# Designing an antibody against the mixed surface of an ASCH domain

A surface that mixes charged side chains, aromatic rings and accessible backbone poses a chemical problem: a binder has to cover the nonpolar parts while replacing the water around each polar group it buries. Here that surface belonged to an ASCH domain-containing protein from Eubacteriales, and the binder was an antibody Fv. All structures and outcomes were computed predictions, with nothing measured experimentally.

Target sequence: MERFKGSTARLKMKKMILDGGYFNDTEYICKVAAYEKEQANIYLLTGKTELPEFSLDAIYECVLDEEEQETACAGVIRERYWSKHGKVLVFHIENGFYKKNVN

Starting design: VH: EVHLLESGGNLVQPGGSLRLSCAASGFTEPFRDNSWVRQAPGKGLEWVSGVNVVIDITDYADAVKGRFTITRDNSKNTLYLQMNSLRAEDTAIYYCAKKDSGSPGLPLDSWGQGTLVTVSS VL: DIQMTQSPSSLSASVGDRVTITCQASQDILNALAWYQQKPGKAPELRIYDARSLETGVPSRFSGSGSGTDFTFTISSLQPEDIATYYCQQSLKTPLTFGPGTKVDIK

Predicted structure:
């Protein structure tokens, strides 16, 4: 669970799955609280961003800083809740990791 | 199938202490996101304490803060609730419950059968 | 803390009747709501999660709806084995509070 912990994660909607749902092209900055490899989940702290801004009915790309490179994955947000560490998203990875070109 | 079994419930005097245990058996995932929930005789459900080991959180209901401590022992696949300074209002059946990782987003989907704690002089 | 209320506190209905239970949260909990069934002398069992999703193996006569602060649990055709107390629970914010429960009996 130590991989990515404390790293910056940039989260951006790629596709709205729900018919009639709103596509939001905002990029959100989150902090990685934990990576749960066996379950393919990343726990993200949203900071000031309010939980309703994140959709459970959309595919997101999550871009993570790893030393000297950016690693990305696509997936869905499975949970949104408050903890004493702040506002939490549970992001489930669906397509594995791939390298992201920095521009 | 996951089986949770609570133990350690007993009759105890006010001010006493008890430690409840919750053992997982059968096909189980390690305890990750777990709670103790209690139910006083003839009353509703009350969340008491929870632990999420993924993000290193323990939390407690206000009524038990400072008196109860939730812990776990992964080597024994066991969850504990240490209860100190017990009061009459702590009298309840105590359930162990867990949130399985196989279906993210599910709340408490596995429950034990409960263990009775009676606090009486 | 987020307070949860339920209505009614109890009800009696005939086999085959449609049963509706409501749950209200003291603040917006999005869709972070679960419904539990507790049969007499047994531990609670999850029936509905995320306000509307059926847990695996739950009969289709059970359903949930709502978001925000107002939620509804429905049994479309009451069966004898549905005699139980039903609880809602919010999972947005600790402490993970339950509603006070609704006892369902057969006439």
């Amino acid at each position: 669970m130590e991989r990515f912990k404390g790293s910056t994660a940039r989260l951006k909607m790629k596709k709205m799955i729900l018919d009639g749902g709103y596509f939001n092209d905002t990029e959100y900055i989150c902090k990685v609280a934990a990576y749960e490899k066996e379950q393919a989940n990343i726990y993200l702290l949203t900071g000031k961003t309010e939980l309703p801004e994140f959709s459970l009915d959309a595919i997101y790309e999550c871009v993570l800083d790893e030393e000297e490179q950016e690693t990305a994955c696509a997936g869905v947000i499975r949970e949104r809740y408050w903890s004493k560490h702040g506002k939490v998203l549970v992001f489930h990875i669906e397509n594995g990791f791939y390298k992201k070109n920095v521009n | 199938e996951v089986h949770l079994l609570e133990s350690g419930g007993n009759l105890v005097q006010p001010g006493g202490s008890l430690r409840l245990s919750c053992a997982a058996s059968g096909f189980t995932e390690p305890f990750r996101d777990n709670s103790w929930v209690r139910q006083a005789p003839g009353k509703g459900l009350e969340w008491v304490s929870g632990v999420n080991v993924v993000i290193d959180i323990t939390d407690y209901a206000d009524a038990v803060k400072g008196r109860f401590t939730i812990t776990r022992d992964n080597s024994k696949n066991t969850l504990y609730l240490q209860m100190n300074s017990l009061r009459a209002e702590d009298t309840a059946i105590y359930y162990c419950a867990k949130k399985d990782s196989g279906s993210p987003g599910l709340p408490l989907d596995s429950w034990g059968q409960g263990t009775l704690v009676t606090v009486s002089s | 803390d987020i307070q949860m209320t339920q209505s009614p506190s109890s009800l009696s209905a005939s086999v085959g009747d449609r049963v509706t239970i409501t749950c209200q949260a003291s603040q917006d909990i999005l869709n972070a709501l679960a419904w539990y069934q507790q049969k007499p002398g047994k531990a609670p069992e999850l029936r509905i999660y995320d306000a509307r999703s059926l847990e695996t193996g739950v009969p289709s006569r059970f359903s949930g709806s709502g978001s925000g602060t107002d939620f509804t649990f429905t049994i479309s055709s009451l069966q004898p084995e549905d005699i139980a107390t039903y609880y809602c629970q919010q999972s947005l914010k600790t402490p993970l509070t339950f509603g006070p429960g609704t006892k369902v009996d057969i006439k």

The prefixes H: and L: mark the binder's heavy and light chains, and unprefixed residues belong to the target. Numbering is sequential along each chain and follows no antibody scheme.

The site centred on the strand from R78 to W82 and the loop from S83 to H85, with E36, Y43 and P52 nearby. Each trial was built on, and compared with, the best design so far, called the incumbent.

## The acidic residues and the aromatic rings

Trial 1 combined H:R32K, H:D33W and H:S101N. In CDR-H1, the arginine had formed a salt bridge with E36 and a hydrogen bond to Y43, while the aspartate had no regular partner. The serine, in CDR-H3, had grazed Q39. The variant scored above the starting design and became the incumbent.

The pose shifted, with H:K32 pairing with E79, H:N101 brushing it and H:W33 making no persistent contact. H:N52 gained a hydrogen bond to Y81, bonds to the K84–H85 backbone were rearranged, and L:N31 lost its bond to R80. The benefit may have come from this reseating, and no single edit could be credited.

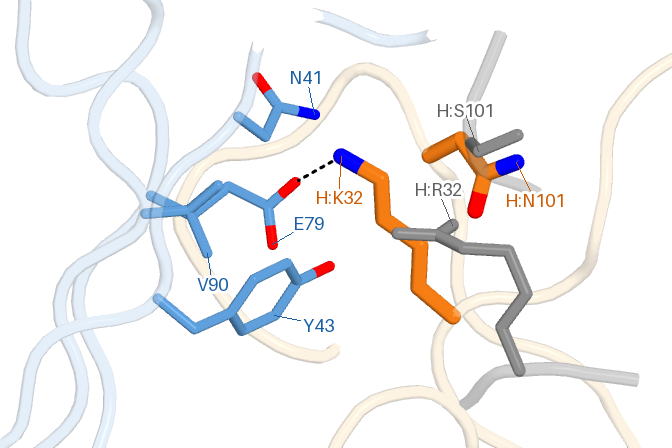
H:R32K and H:S101N near Y43 and E79, with the old binder laid onto the new pose; old side chains are gray, new ones orange and target residues blue. Only one of the repeated predictions is pictured each time, with dashes for its possible hydrogen bonds; some don't hold up in repeat predictions, and the text doesn't count them.

Trial 2 made H:T28V, H:G102Y and L:K93R. Only the lysine, in CDR-L3, had held a steady contact, against W82. This design ranked far lower and could not be placed reliably on the target. Replacing a flexible glycine with tyrosine may have distorted CDR-H3, although the other edits could have contributed.

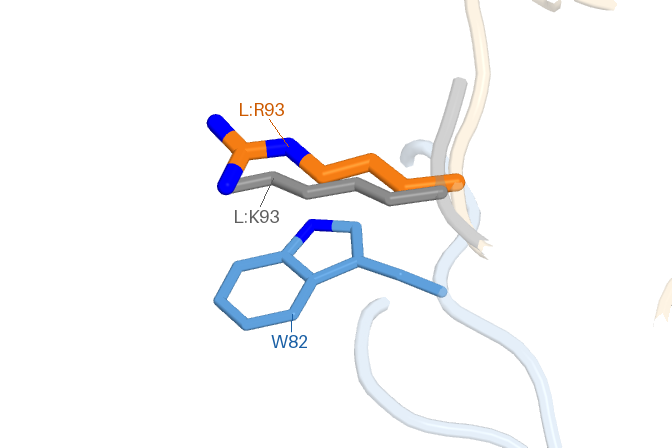
L:K93R beside target W82.

In trial 3, H:N52D changed the CDR-H2 asparagine bonded to Y81, and H:S103A changed a CDR-H3 serine at the edge of E79. The pair scored far below the incumbent, with no dependable pose. An added negative charge or a lost hydrogen-bond donor might have been responsible.

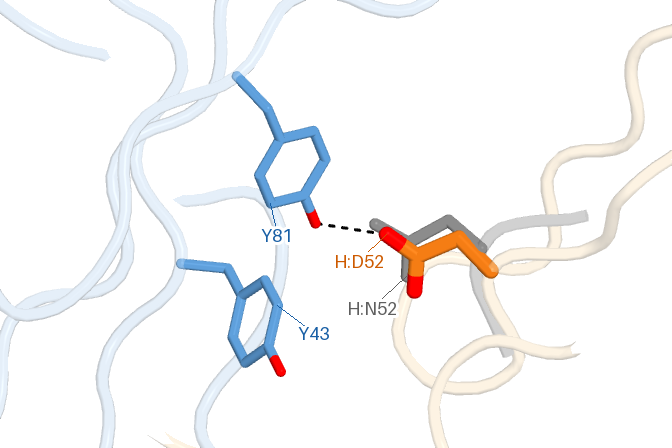
H:N52D with target Y43 and Y81.

## The S83–H85 loop and the surface around Y43

Trial 4 tested H:I57L alone, at a CDR-H2 position that had rested on H85. The modelled interaction got stronger, and the edit was kept. Leucine reached S83 as well as H85, although H:T58 lost a backbone hydrogen bond to H85. Moving the side chain's branch one carbon outward probably suited the contour of this loop.

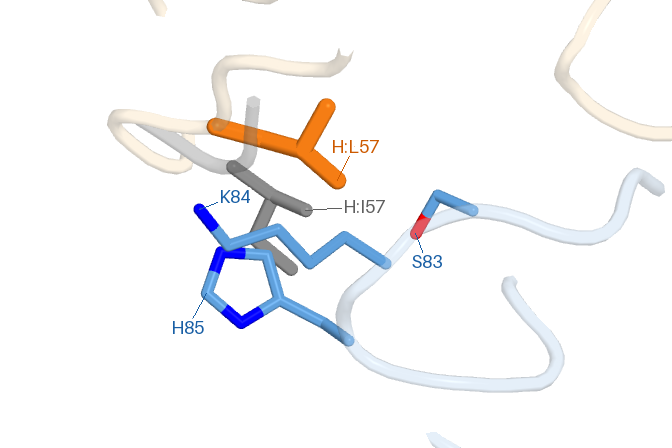
H:I57L against target S83, K84 and H85.

Trial 5 brought together H:T58E, H:S103D and H:G105I. The threonine had made a backbone hydrogen bond to K84, while the serine had skimmed R78 and E79, and the glycine R80. The result ranked far lower, and its binding geometry was uncertain. Repulsion between the new aspartate and E79 was one plausible cause, and crowding by the isoleucine another.

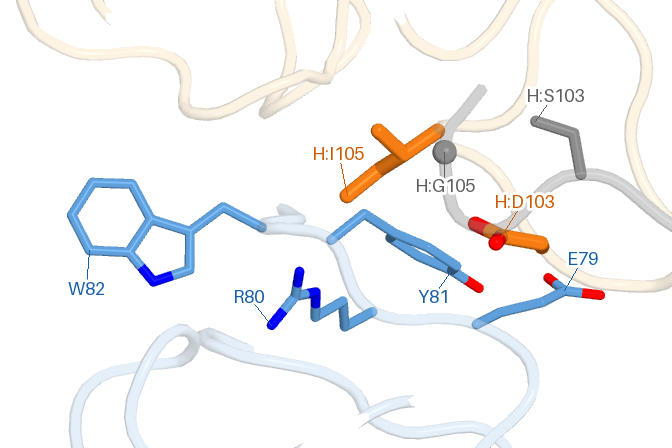
H:S103D and H:G105I laid onto the earlier pose, along target E79 to W82.

Trial 6 paired H:I55S with H:S103D. The CDR-H2 isoleucine had lain against A33 and Y43, and the serine close to R78 and E79. The variant scored far below the incumbent and gave no trustworthy pose. Serine at H:55 probably surrendered nonpolar packing. H:S103D also fell under suspicion for a second time, but it was never tested alone.

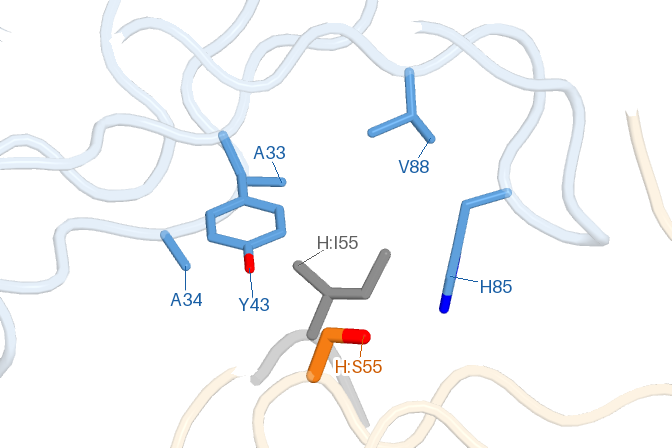
H:I55S laid onto the earlier pose, near target A33, Y43 and H85.

Trial 7 was the reversion H:K32R. In the incumbent, the lysine was by then paired with E36. The modelled interaction got weaker, even though arginine bridged to both E36 and E79 and hydrogen-bonded to Y43. These contacts did not explain the loss, though in general a salt bridge need not repay the cost of stripping water from its charges.

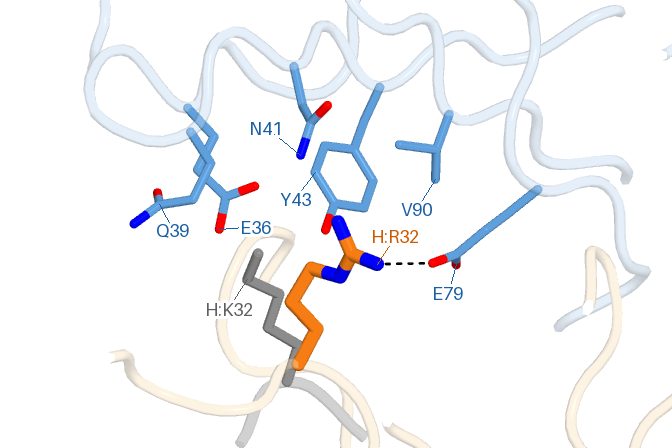
H:K32R among target E36, Y43 and E79.

## W82 and the flanking patches

Trial 8 introduced L:T94I in CDR-L3, where the threonine had shared a backbone-to-backbone hydrogen bond with W82. It ranked higher and was carried forward. Isoleucine preserved that bond and added packing against S83. Both residues are beta-branched, so the edit likely maintained the backbone shape while supplying more nonpolar surface.

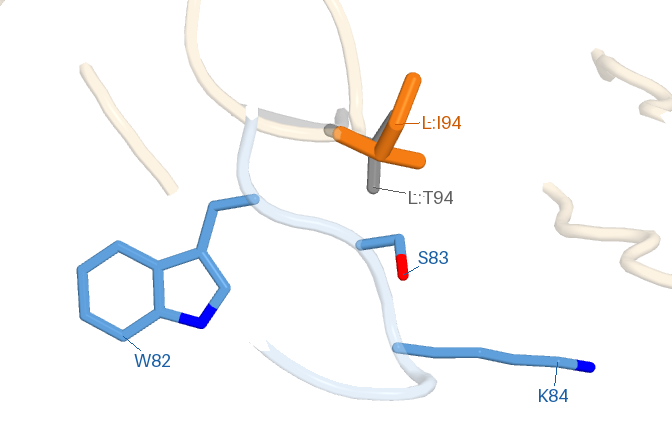
L:T94I beside target W82, S83 and K84.

In trial 9, H:I55F replaced an isoleucine that had leaned on Y43. This design scored below the incumbent. The ring spread across A33, A34, Y43 and H85, so a shortage of contacts was not the explanation. A rigid, flat side chain may have fitted this patch less comfortably than a compact aliphatic one.

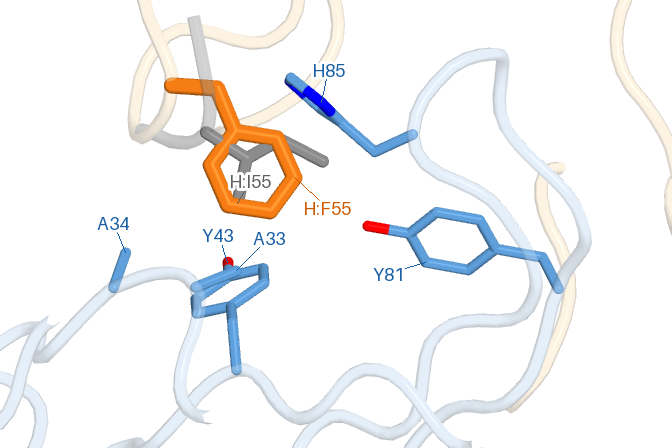
H:I55F with target A33, A34, Y43 and H85.

Trial 10 combined H:G105A and L:L92P. The glycine had lightly touched R80, and the leucine's backbone had bonded to that of W82. The modelled interaction became much weaker. Both contacts nevertheless survived, proline packed against W82, and H:N52 regained its bond to Y81. The contacts offered no explanation, but both edits restricted backbone freedom and could have strained their loops.

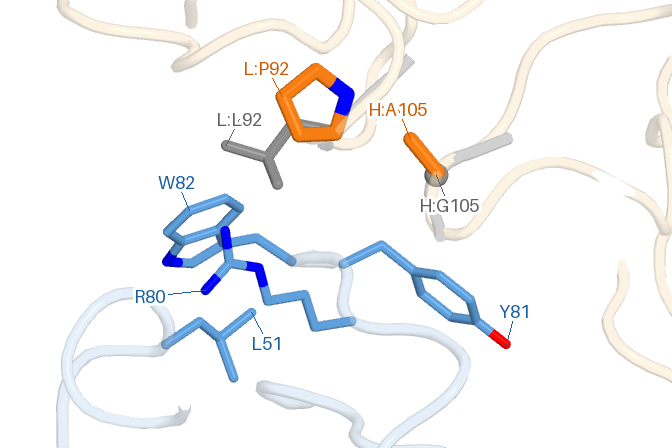
L:L92P and H:G105A near target R80, Y81 and W82.

Trial 11 made L:L30S in CDR-L1, where leucine had covered P52. The variant ranked lower. Serine traded that packing for a hydrogen bond to R80. Meanwhile Y81 bonded to H:N52 and lost the contacts it had by then acquired with H:W33. The new polar bonds apparently did not compensate for the lost packing.

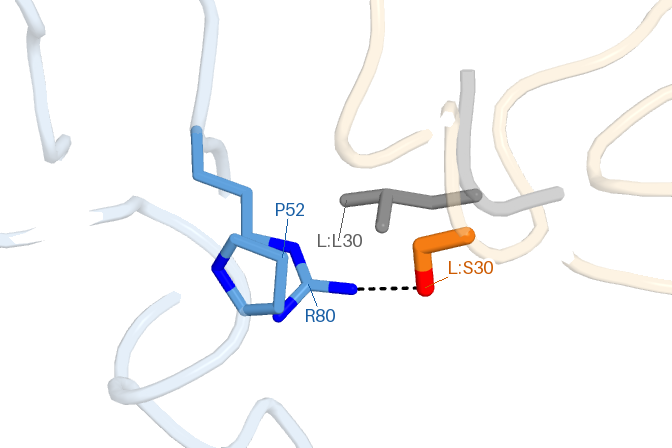
L:L30S with target P52 and R80.

## The R80–Y81 strand and the adjoining loop

Trial 12 altered CDR-H2 with H:N52V, H:L57A and H:D59N. The asparagine had made glancing contact with Y43 and Y81, the leucine had sat against H85, and the aspartate against K84. The design scored far below the incumbent, and no reliable complex emerged. Shortening the leucine or removing a charge beside K84 could have loosened the hold on the loop, but neither was isolated.

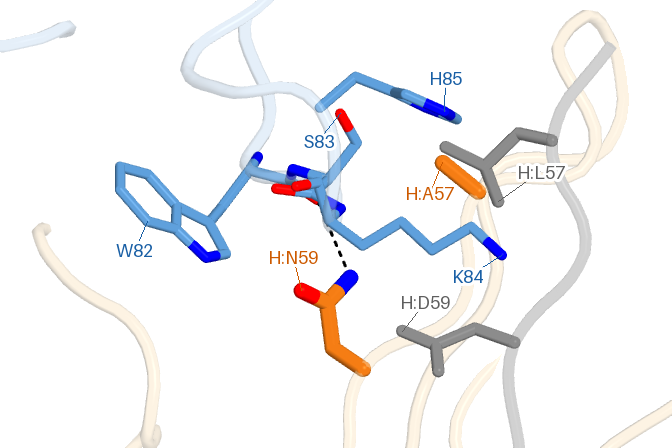
H:L57A and H:D59N along target W82 to H85.

Trial 13 was the reversion H:W33D, at a tryptophan that had both packed against Y81 and hydrogen-bonded to it. The modelled interaction got far weaker. Aspartate found no lasting partner, and H:P104 exchanged its packing on target L56 and its backbone bond with R80 for contact with R78. H:L57 gained contact with S83 and K84. This single edit suggested that tryptophan's bulk helped seat neighbouring CDR-H3, or that an acid was poorly tolerated here.

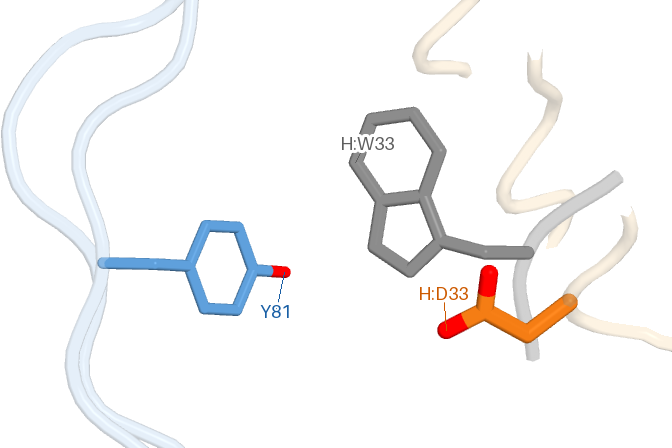
H:W33D beside target Y81.

Trial 14 joined H:W33F, H:D56I and H:T58S. The tryptophan had engaged Y81, the aspartate had brushed H85, and the threonine had made a backbone bond to K84. The combination ranked far lower. None of the new residues held a steady contact, and H:P104 again lost its bond with R80, while H:N52 bonded to Y81. The resemblance to trial 13 suggested that phenylalanine could not replace the larger indole, although the accompanying edits left this uncertain.

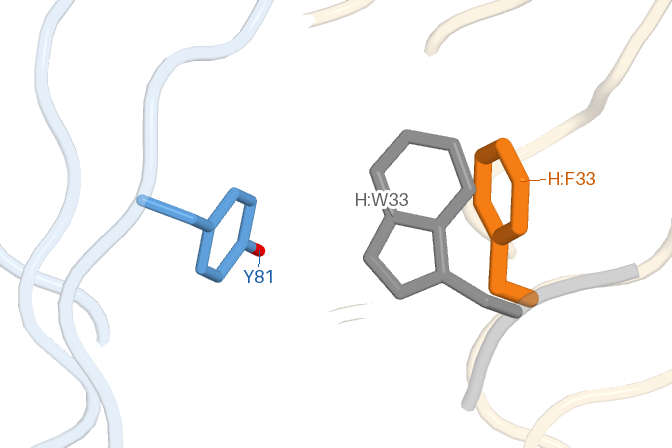
H:W33F beside target Y81.

Trial 15 comprised H:L57Y, H:T58I and H:L106F, at positions that had contacted H85, K84 and Y81, respectively. It scored far below the incumbent, with no convincing placement on the target. Aromatic rings may have been too bulky for spaces that had accommodated leucine.

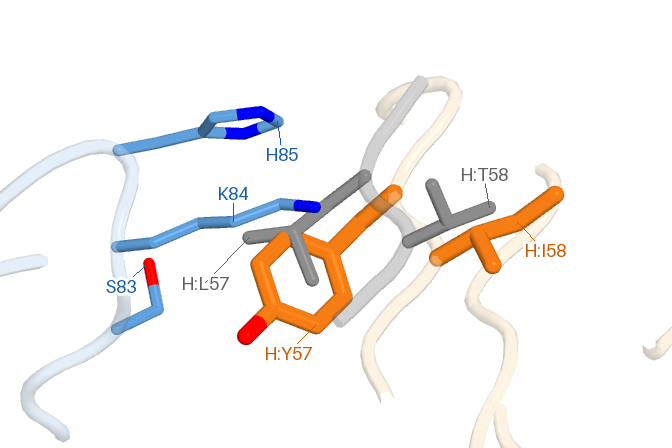
H:L57Y and H:T58I near target S83, K84 and H85.

Trial 16 paired H:P104S with L:A32S. The proline had packed against target L56 and shared a backbone bond with R80, whereas the alanine had no regular partner. The variant ranked higher and became the incumbent.

H:S104 retained the proline's contacts and added packing and a further hydrogen bond with R80. L:S32 and L:N31 also bonded to R80, and H:L57 extended to S83 and K84, while H:W33 lost its contacts with Y81. Small hydrogen-bond acceptors probably suited the donor-rich arginine, though the contributions of the two edits could not be separated.

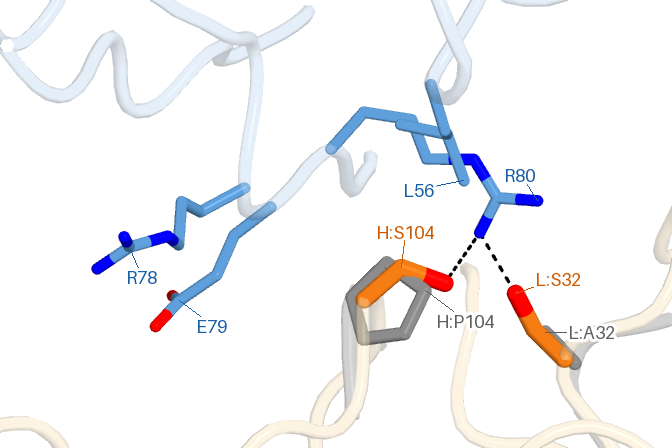
H:P104S and L:A32S with target L56, R78, E79 and R80.

## The interface as a whole

The design from trial 16 was the best overall and scored far above the start. It carried H:R32K, H:D33W, H:I57L, H:S101N, H:P104S, L:A32S and L:T94I.

Final design: VH: EVHLLESGGNLVQPGGSLRLSCAASGFTEPFKWNSWVRQAPGKGLEWVSGVNVVIDLTDYADAVKGRFTITRDNSKNTLYLQMNSLRAEDTAIYYCAKKDNGSSGLPLDSWGQGTLVTVSS VL: DIQMTQSPSSLSASVGDRVTITCQASQDILNSLAWYQQKPGKAPELRIYDARSLETGVPSRFSGSGSGTDFTFTISSLQPEDIATYYCQQSLKIPLTFGPGTKVDIK

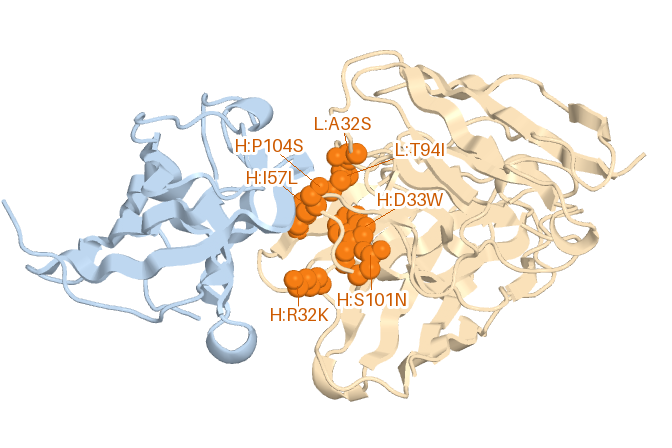
The whole final complex, with the target pale blue, the binder pale orange and side chains that differ from the start as orange spheres.

Along the central strand, the predictions favored lysines at H:32 and H:99 facing E79, and small polar side chains at H:104, L:31 and L:32 around R80. The backbones of L:92 and L:94 bonded to W82, with L:K93 packed against it.

Elsewhere they favored medium-sized aliphatic residues: H:V54 and H:I55 on Y43, H:L106 on Y81, L:L30 on P52, L:I94 on S83, and H:L57 across the S83–H85 loop, where H:T58 and H:D59 met K84. Tryptophan was preferred at H:33, although its direct contact came and went.

The predictions argued against arginine at H:32, aspartate at H:33, phenylalanine at H:55 and serine at L:30. More tentatively, since these edits came in combinations, they also disfavored an acid at H:103, replacement of the CDR-H3 glycines and proline at L:92. Extra contacts alone were an unreliable guide to stronger predicted binding.